Designing a helical binder for an SH3b domain-containing protein

How do you grip a surface that offers greasy side chains in one place and charges and bare backbone in another? The first reward burial, while the others need polar partners to replace the water they lose. That is the problem posed by this SH3b domain-containing protein from Aurantimonadaceae.

Target: MRFNPRRHTWRIICVATVFATIATPGSAGVDLPVPRFVSLKASKANVRSGPSLSYQISWVYVRSGIPLEIYQEFGNWRRIRGMDGKSGWINGALLSGRRTAQVASWAQTPVPLYAAPDKRSAVDAKLEQGVILNDLSCDGRWCAVAVRQAQINGYLRQRVLWGVYPNEKINQASQSWLSQVMEIFGNVF

Starting binder, 93 residues: SNEEEEFQKAYDEYMAAIESLLLEFKKLVDLDPDRFEEYLKVLEKKAKKQVKEFKKNNSDMSDKEIEERAEKIWEKAKVKLLEYVEMKKKERQ

Modelled complex:
């Protein structure tokens, strides 16, 4: 038994390297705009008072996929703020350029998840504050989103989201289902 | 090592085969989403074959476990495939 599923899971976790399509976060020498939204890759991440391991831990994120705004960079460190307005420094290796959003703290919850980018369309679900939203595609007023835990998709107004700038266009719509299905088939362990 | 390189090559070939099947499904649905049931049947058969062959050659799983995993993978994927079909049907209306 030379192939151990756990050892191949490690090689497939290095699949982020194999998929090589994740080119933005952690890429050396890439000049990315500041400020910008990213997402938390790690399931546990220390947020520090300064840009090195010698600074005190101010708090710890314990959930991956949280949308964060980078507004300062120093070496491999990124100064971020979350939806609550708190800021601190995080190692850039714990971040991903994959865009996520949350139902915002300023939204009157639960917010309706629409079947189309039109308030007159059917409401397929109602979402509470802080729900993490994936596979964003935004036209400047509406975002198409996925609620992965509930395995549903729909549309939300950009103004109810943390993780998207006003009027920002994010073009991920036609590839999001393909990426999701590829991920399902990629989870062979 | 050689074993790690062989596994990675097999995984990459598996994922490329799956991607090719999904892109063919997309093309067919884009042209005529009303025939999606026919396209799903073909995709299910071909995609499950790819999953089973990969796991048989690259895991310690029994044939029964492989069949169960392929079914579970397909059930999850089908949800997303049907969402795409419904989107394309609405675009044609």
């Amino acid at each position: 038994m030379r192939f151990n599923p756990r050892r191949h899971t490690w090689r497939i976790i290095c699949v982020a390297t194999v998929f090589a399509t994740i080119a933005t976060p952690g890429s050396a020498g890439v000049d990315l705009p500041v400020p910008r939204f990213v997402s938390l890759k790690a399931s546990k991440a220390n947020v520090r008072s300064g840009p090195s391991l010698s600074y005190q831990i101010s708090w710890v994120y314990v959930r991956s996929g949280i949308p964060l705004e980078i507004y300062q960079e120093f070496g491999n460190w990124r100064r971020i703020r979350g939806m609550d307005g708190k800021s601190g420094w995080i190692n850039g290796a714990l971040l991903s350029g994959r865009r996520t959003a949350q139902v915002a703290s300023w939204a009157q919850t639960p917010v309706p998840l629409y079947a189309a980018p039109d308030k007159r369309s059917a409401v397929d679900a109602k979402l509470e504050q802080g729900v993490i939203l994936n596979d964003l595609s935004c036209d400047g007023r509406w975002c198409a989103v996925a609620v992965r835990q509930a395995q549903i998709n729909g549309y939300l107004r950009q103004r109810v989201l943390w993780g998207v700038y006003p009027n920002e266009k994010i073009n991920q719509a036609s590839q999001s289902w393909l990426s999701q299905v590829m991920e399902i088939f990629g989870n062979v362990f | 090592s050689n074993e790690e390189e062989e596994f990675q090559k097999a995984y990459d070939e598996y994922m490329a085969a799956i991607e090719s099947l999904l892109l063919e499904f997309k093309k067919l649905v884009d042209l005529d989403p009303d025939r999606f049931e026919e396209y799903l049947k073909v995709l299910e058969k071909k995609a499950k074959k790819q999953v089973k062959e990969f796991k048989k050659n690259n895991s310690d799983m029994s044939d029964k476990e492989i069949e169960e995993r392929a079914e579970k993978i397909w059930e999850k994927a089908k949800v997303k495939l049907l969402e795409y079909v419904e989107m394309k049907k609405k675009e044609r209306q």

Every structure and change in binding here is computed, and none has been checked by experiment. Each mutant is built on the best design so far, the incumbent, and compared with it. Edits always name binder residues.

Consider K26->L, A47->N, K80->D and E83->S together. Do they raise, lower or preserve predicted binding?

Result: They lower it sharply, and no reliable pose emerges. Binder K26, A47 and K80 had touched target W177, F185 and V181 respectively. Putting polar asparagine and charged aspartate against hydrophobic groups may be costly, but the four edits cannot be separated.

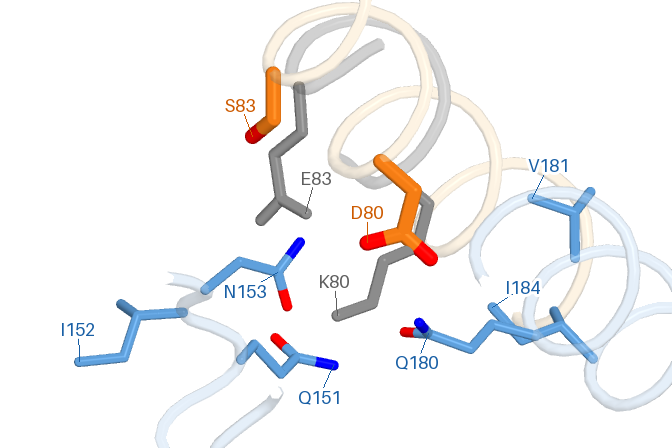
K80->D and E83->S overlaid on the earlier pose near target Q180, V181 and I184, with old side chains gray, new ones orange and target residues blue. Here and below, any dashes link polar atoms that lie close in one sampled model; only those that persist from model to model count as bonds in the text.

Is Y84->L something we would regret ordering?

Result: Not really; predicted binding is about unchanged, and the incumbent stays. The pose shifts, but leucine lies against target W177 as tyrosine did, suggesting that this helix 3 contact needs no aromatic ring.

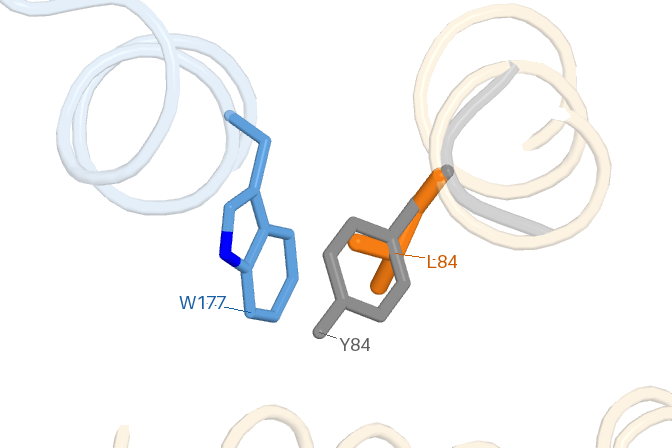
Y84->L beside target W177.

Would K76->G give us a better binder?

Result: No, an equivalent one by prediction, so we keep lysine. Its side chain rests on target I184, which glycine only grazes in a shifted pose. That contact appears dispensable.

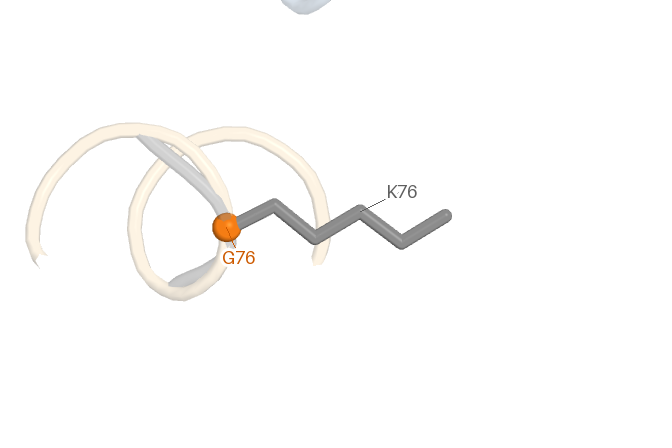
K76->G, with no target residue near enough to draw.

Quick question: do F7->L, S20->E, K26->M and K80->L improve binding?

Result: Yes, predicted binding goes up, and this becomes the incumbent. In helix 3, position 80 trades a hydrogen bond to target Q180 for broader packing across target W177, Q180, V181 and I184, a mostly nonpolar patch suited to leucine. Binder L7 keeps hold of target F189, while binder E20 and M26 have no lasting contacts. The pose also shifts, and no single edit can claim the gain.

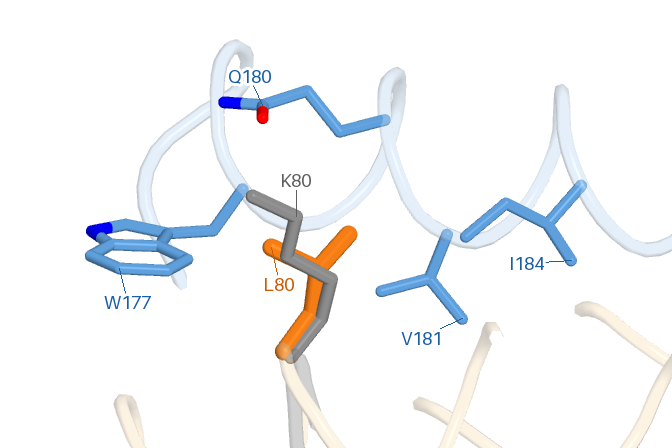
K80->L among target W177, Q180, V181 and I184.

Is the predicted effect of E83->Q on affinity positive, negative or null?

Result: Essentially null, and glutamate stays. Binder positions 83 and 87 both lose touch with target W177, so these helix 3 contacts seem to add little.

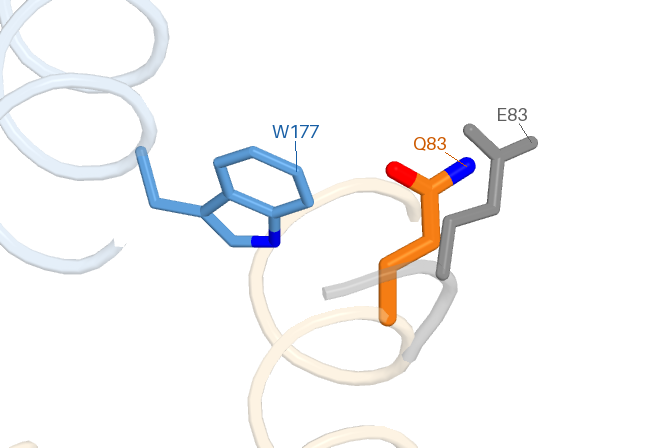
E83->Q near target W177.

Can you tell me whether I18->Y, E19->I, D30->T and R69->K tend to improve or spoil binding?

Result: They are predicted to spoil it badly, leaving no trustworthy pose. Binder I18 had nestled against target M182 and F185, where tyrosine might not fit. Binder E19 also touched target M182, and binder R69 hydrogen-bonded to the backbone of target N187 and F189, which lysine may do less well. The culprit is unresolved.

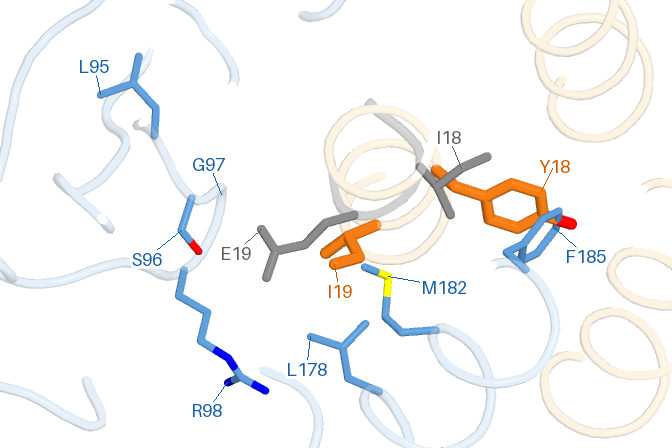
E19->I and I18->Y overlaid on the earlier pose near target S96, L178, M182 and F185.

Take E20->D, K27->A, F36->W and K55->L. Does binding rise, fall or hold?

Result: It falls in the prediction. Binder D20 gains a salt bridge to target K41 and a hydrogen bond to target S96, whereas position 55 loses its hydrogen bond to the backbone of target V188. Binder A27 only brushes the target, and binder W36 has no steady contact. New contacts do not guarantee a better design.

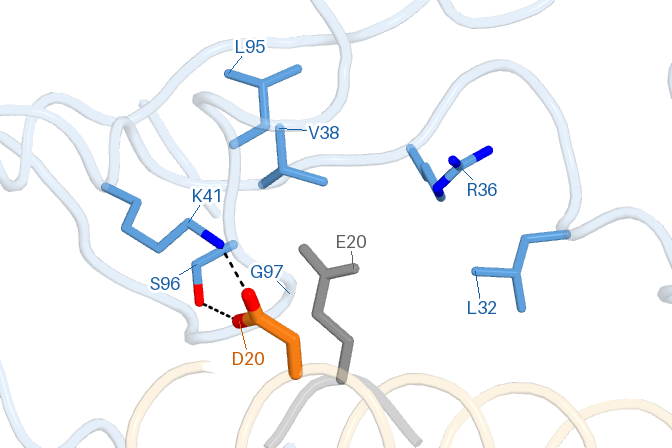
E20->D near target R36, K41 and S96.

Would we regret ordering M15->I, K46->V, A77->L and Y84->S?

Result: Probably; predicted binding is far worse, with no dependable pose. Binder M15 had covered target M182 and G186, and binder A77 had sat against target F185. Branched isoleucine or bulkier leucine could crowd these spots, though neither is tested alone.

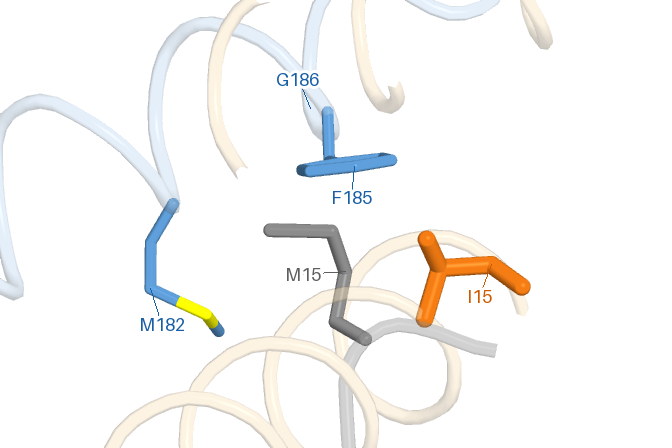
M15->I overlaid on the earlier pose by target M182, F185 and G186.

Would ordering K27->R get us a better binder than we have now?

Result: Yes, a far better one by prediction, and our new incumbent. Lysine at this helix 1 position had no steady partner. Arginine forms a salt bridge with target D31, hydrogen-bonds to its backbone and leans on target P33. Since the charge is unchanged, the likely advantage is the reach and multiple hydrogen-bond donors of the guanidinium group. Binder E20 also gains a salt bridge to target R78.

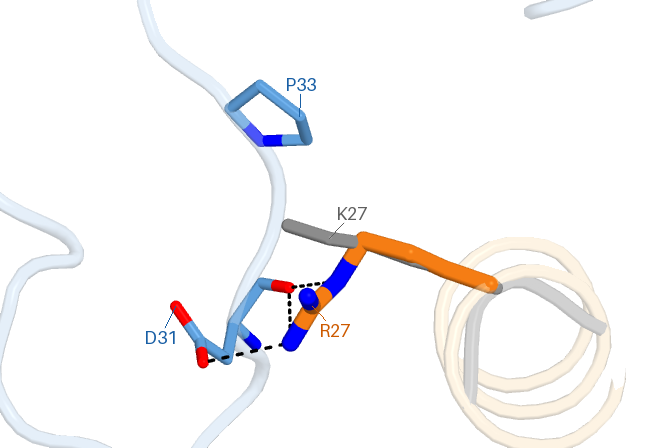
K27->R beside target D31 and P33.

Does E20->Y make the binder hold on better?

Result: No, it is expected to bind much worse. In the incumbent, this glutamate lies against target V30 and L32 and pairs with target R36 and R78, despite nearby target E73. Tyrosine keeps none of those contacts, plausibly because it is bulky and uncharged.

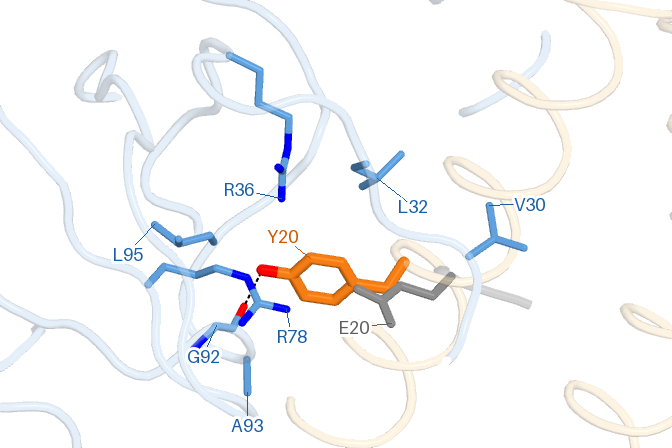
E20->Y near target V30, L32, R36 and R78.

What sign would you give the effect of F25->Y on predicted affinity?

Result: Negative. Both rings meet target W177, though binder E19 loses contact with target L178. The added hydroxyl may be awkward to bury, but the contacts do not clearly explain the drop.

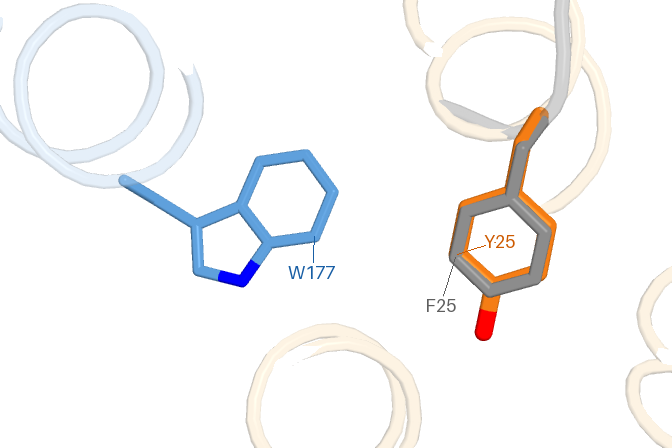
F25->Y against target W177.

Does L21->F tend to help or harm binding?

Result: It harms predicted binding greatly. Leucine rests on target V30, whereas phenylalanine meets target I22 and A23 in a shifted pose, and binder E19 loses its hydrogen bond to target S96. The ring may be too large for the original fit.

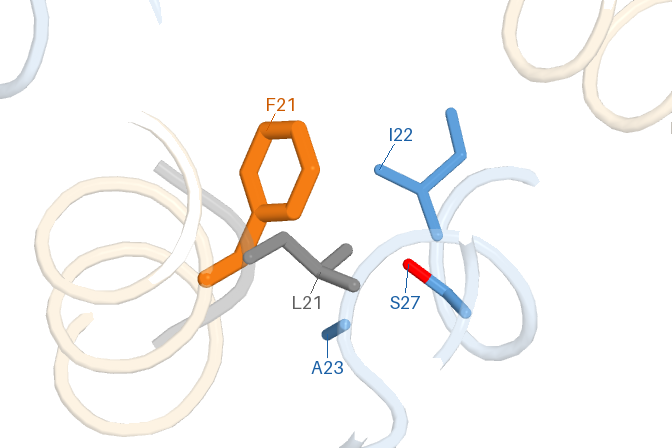
L21->F near target I22, A23 and S27.

Consider E20->D by itself. Does it raise, lower or preserve binding?

Result: It lowers predicted binding steeply. The pose moves, and aspartate pairs with target K41 instead of target R36 and R78. Charge alone seems insufficient; glutamate's extra methylene probably supplies the reach and packing.

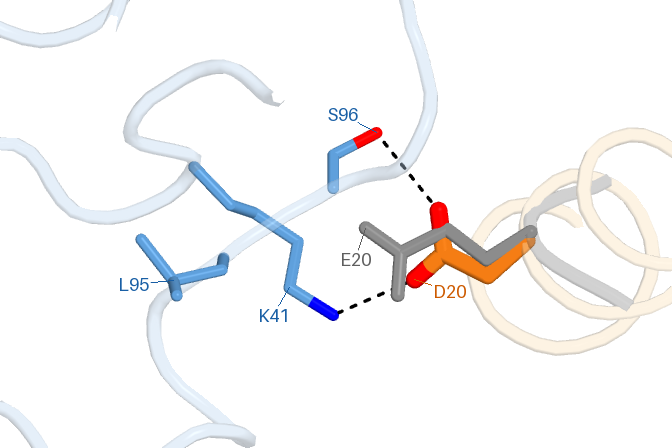
E20->D near target K41, L95 and S96.

Are E13->Q, E20->M, V51->Y and I73->L edits we would regret?

Result: Probably; modelled binding drops far. Binder M20 still touches target L32 but cannot form salt bridges. Binder positions 51 and 73 both leave target F185, while position 13 still only skims target A93. The loss fits the other replacements of binder E20, but the blame may be shared.

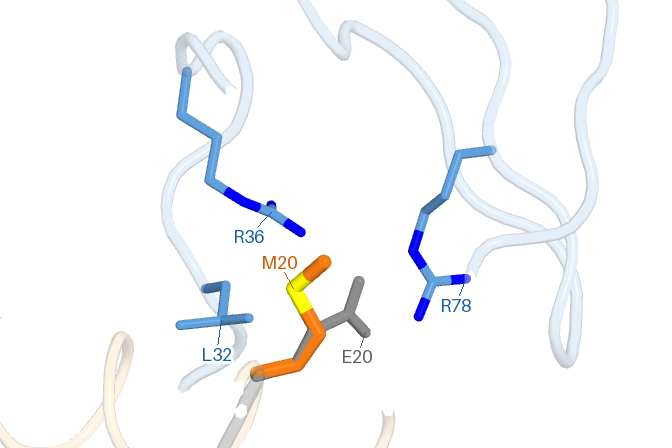
E20->M near target L32, R36 and R78.

Would K55->L alone give us a better binder?

Result: No, a much worse one by prediction. Leucine in helix 2 contacts target V188 and F189 but cannot donate lysine's hydrogen bond to the target V188 backbone. Binder L7 and Y11 also lose target F189. Even beside hydrophobic residues, a polar anchor can apparently outweigh added packing.

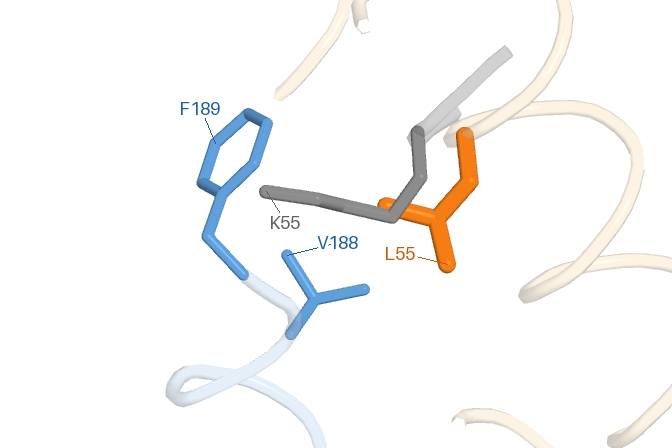
K55->L beside target V188 and F189.

The best design carries F7->L, S20->E, K26->M, K27->R and K80->L, and is predicted to bind far better than the start: SNEEEELQKAYDEYMAAIEELLLEFMRLVDLDPDRFEEYLKVLEKKAKKQVKEFKKNNSDMSDKEIEERAEKIWEKAKVLLLEYVEMKKKERQ

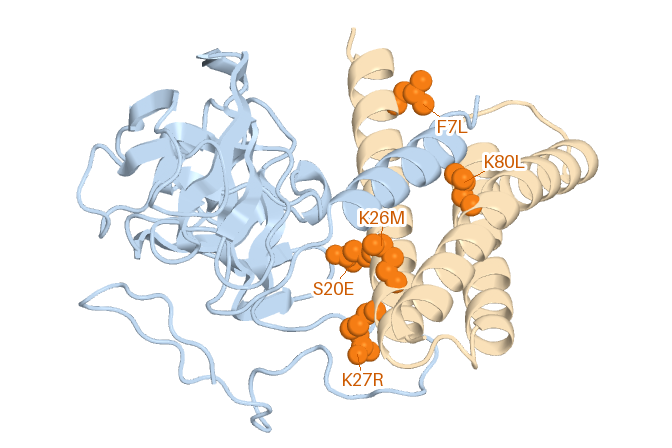
The final complex, target pale blue and binder pale orange, with changed side chains as orange spheres.

What does this target want? The predictions favor nonpolar cover along its helix from W177 to F185. Binder I18, A47, V51, I73 and A77 surround target F185, while binder L22, F25, M26 and L80 continue the cover toward target W177, though most of these are not tested singly. Binder positions 76, 83 and 84 tolerate the changes tried, without gain.

Around that core, the predictions favor precisely placed polar groups on the binder: arginine at 27 for target D31, glutamate at 20 for target R36 and R78, and lysine at 55 for the target V188 backbone. They argue against shortening or neutralizing binder E20, enlarging binder L21, adding a hydroxyl to binder F25, and trading the hydrogen bond of binder K55 for hydrophobic contact.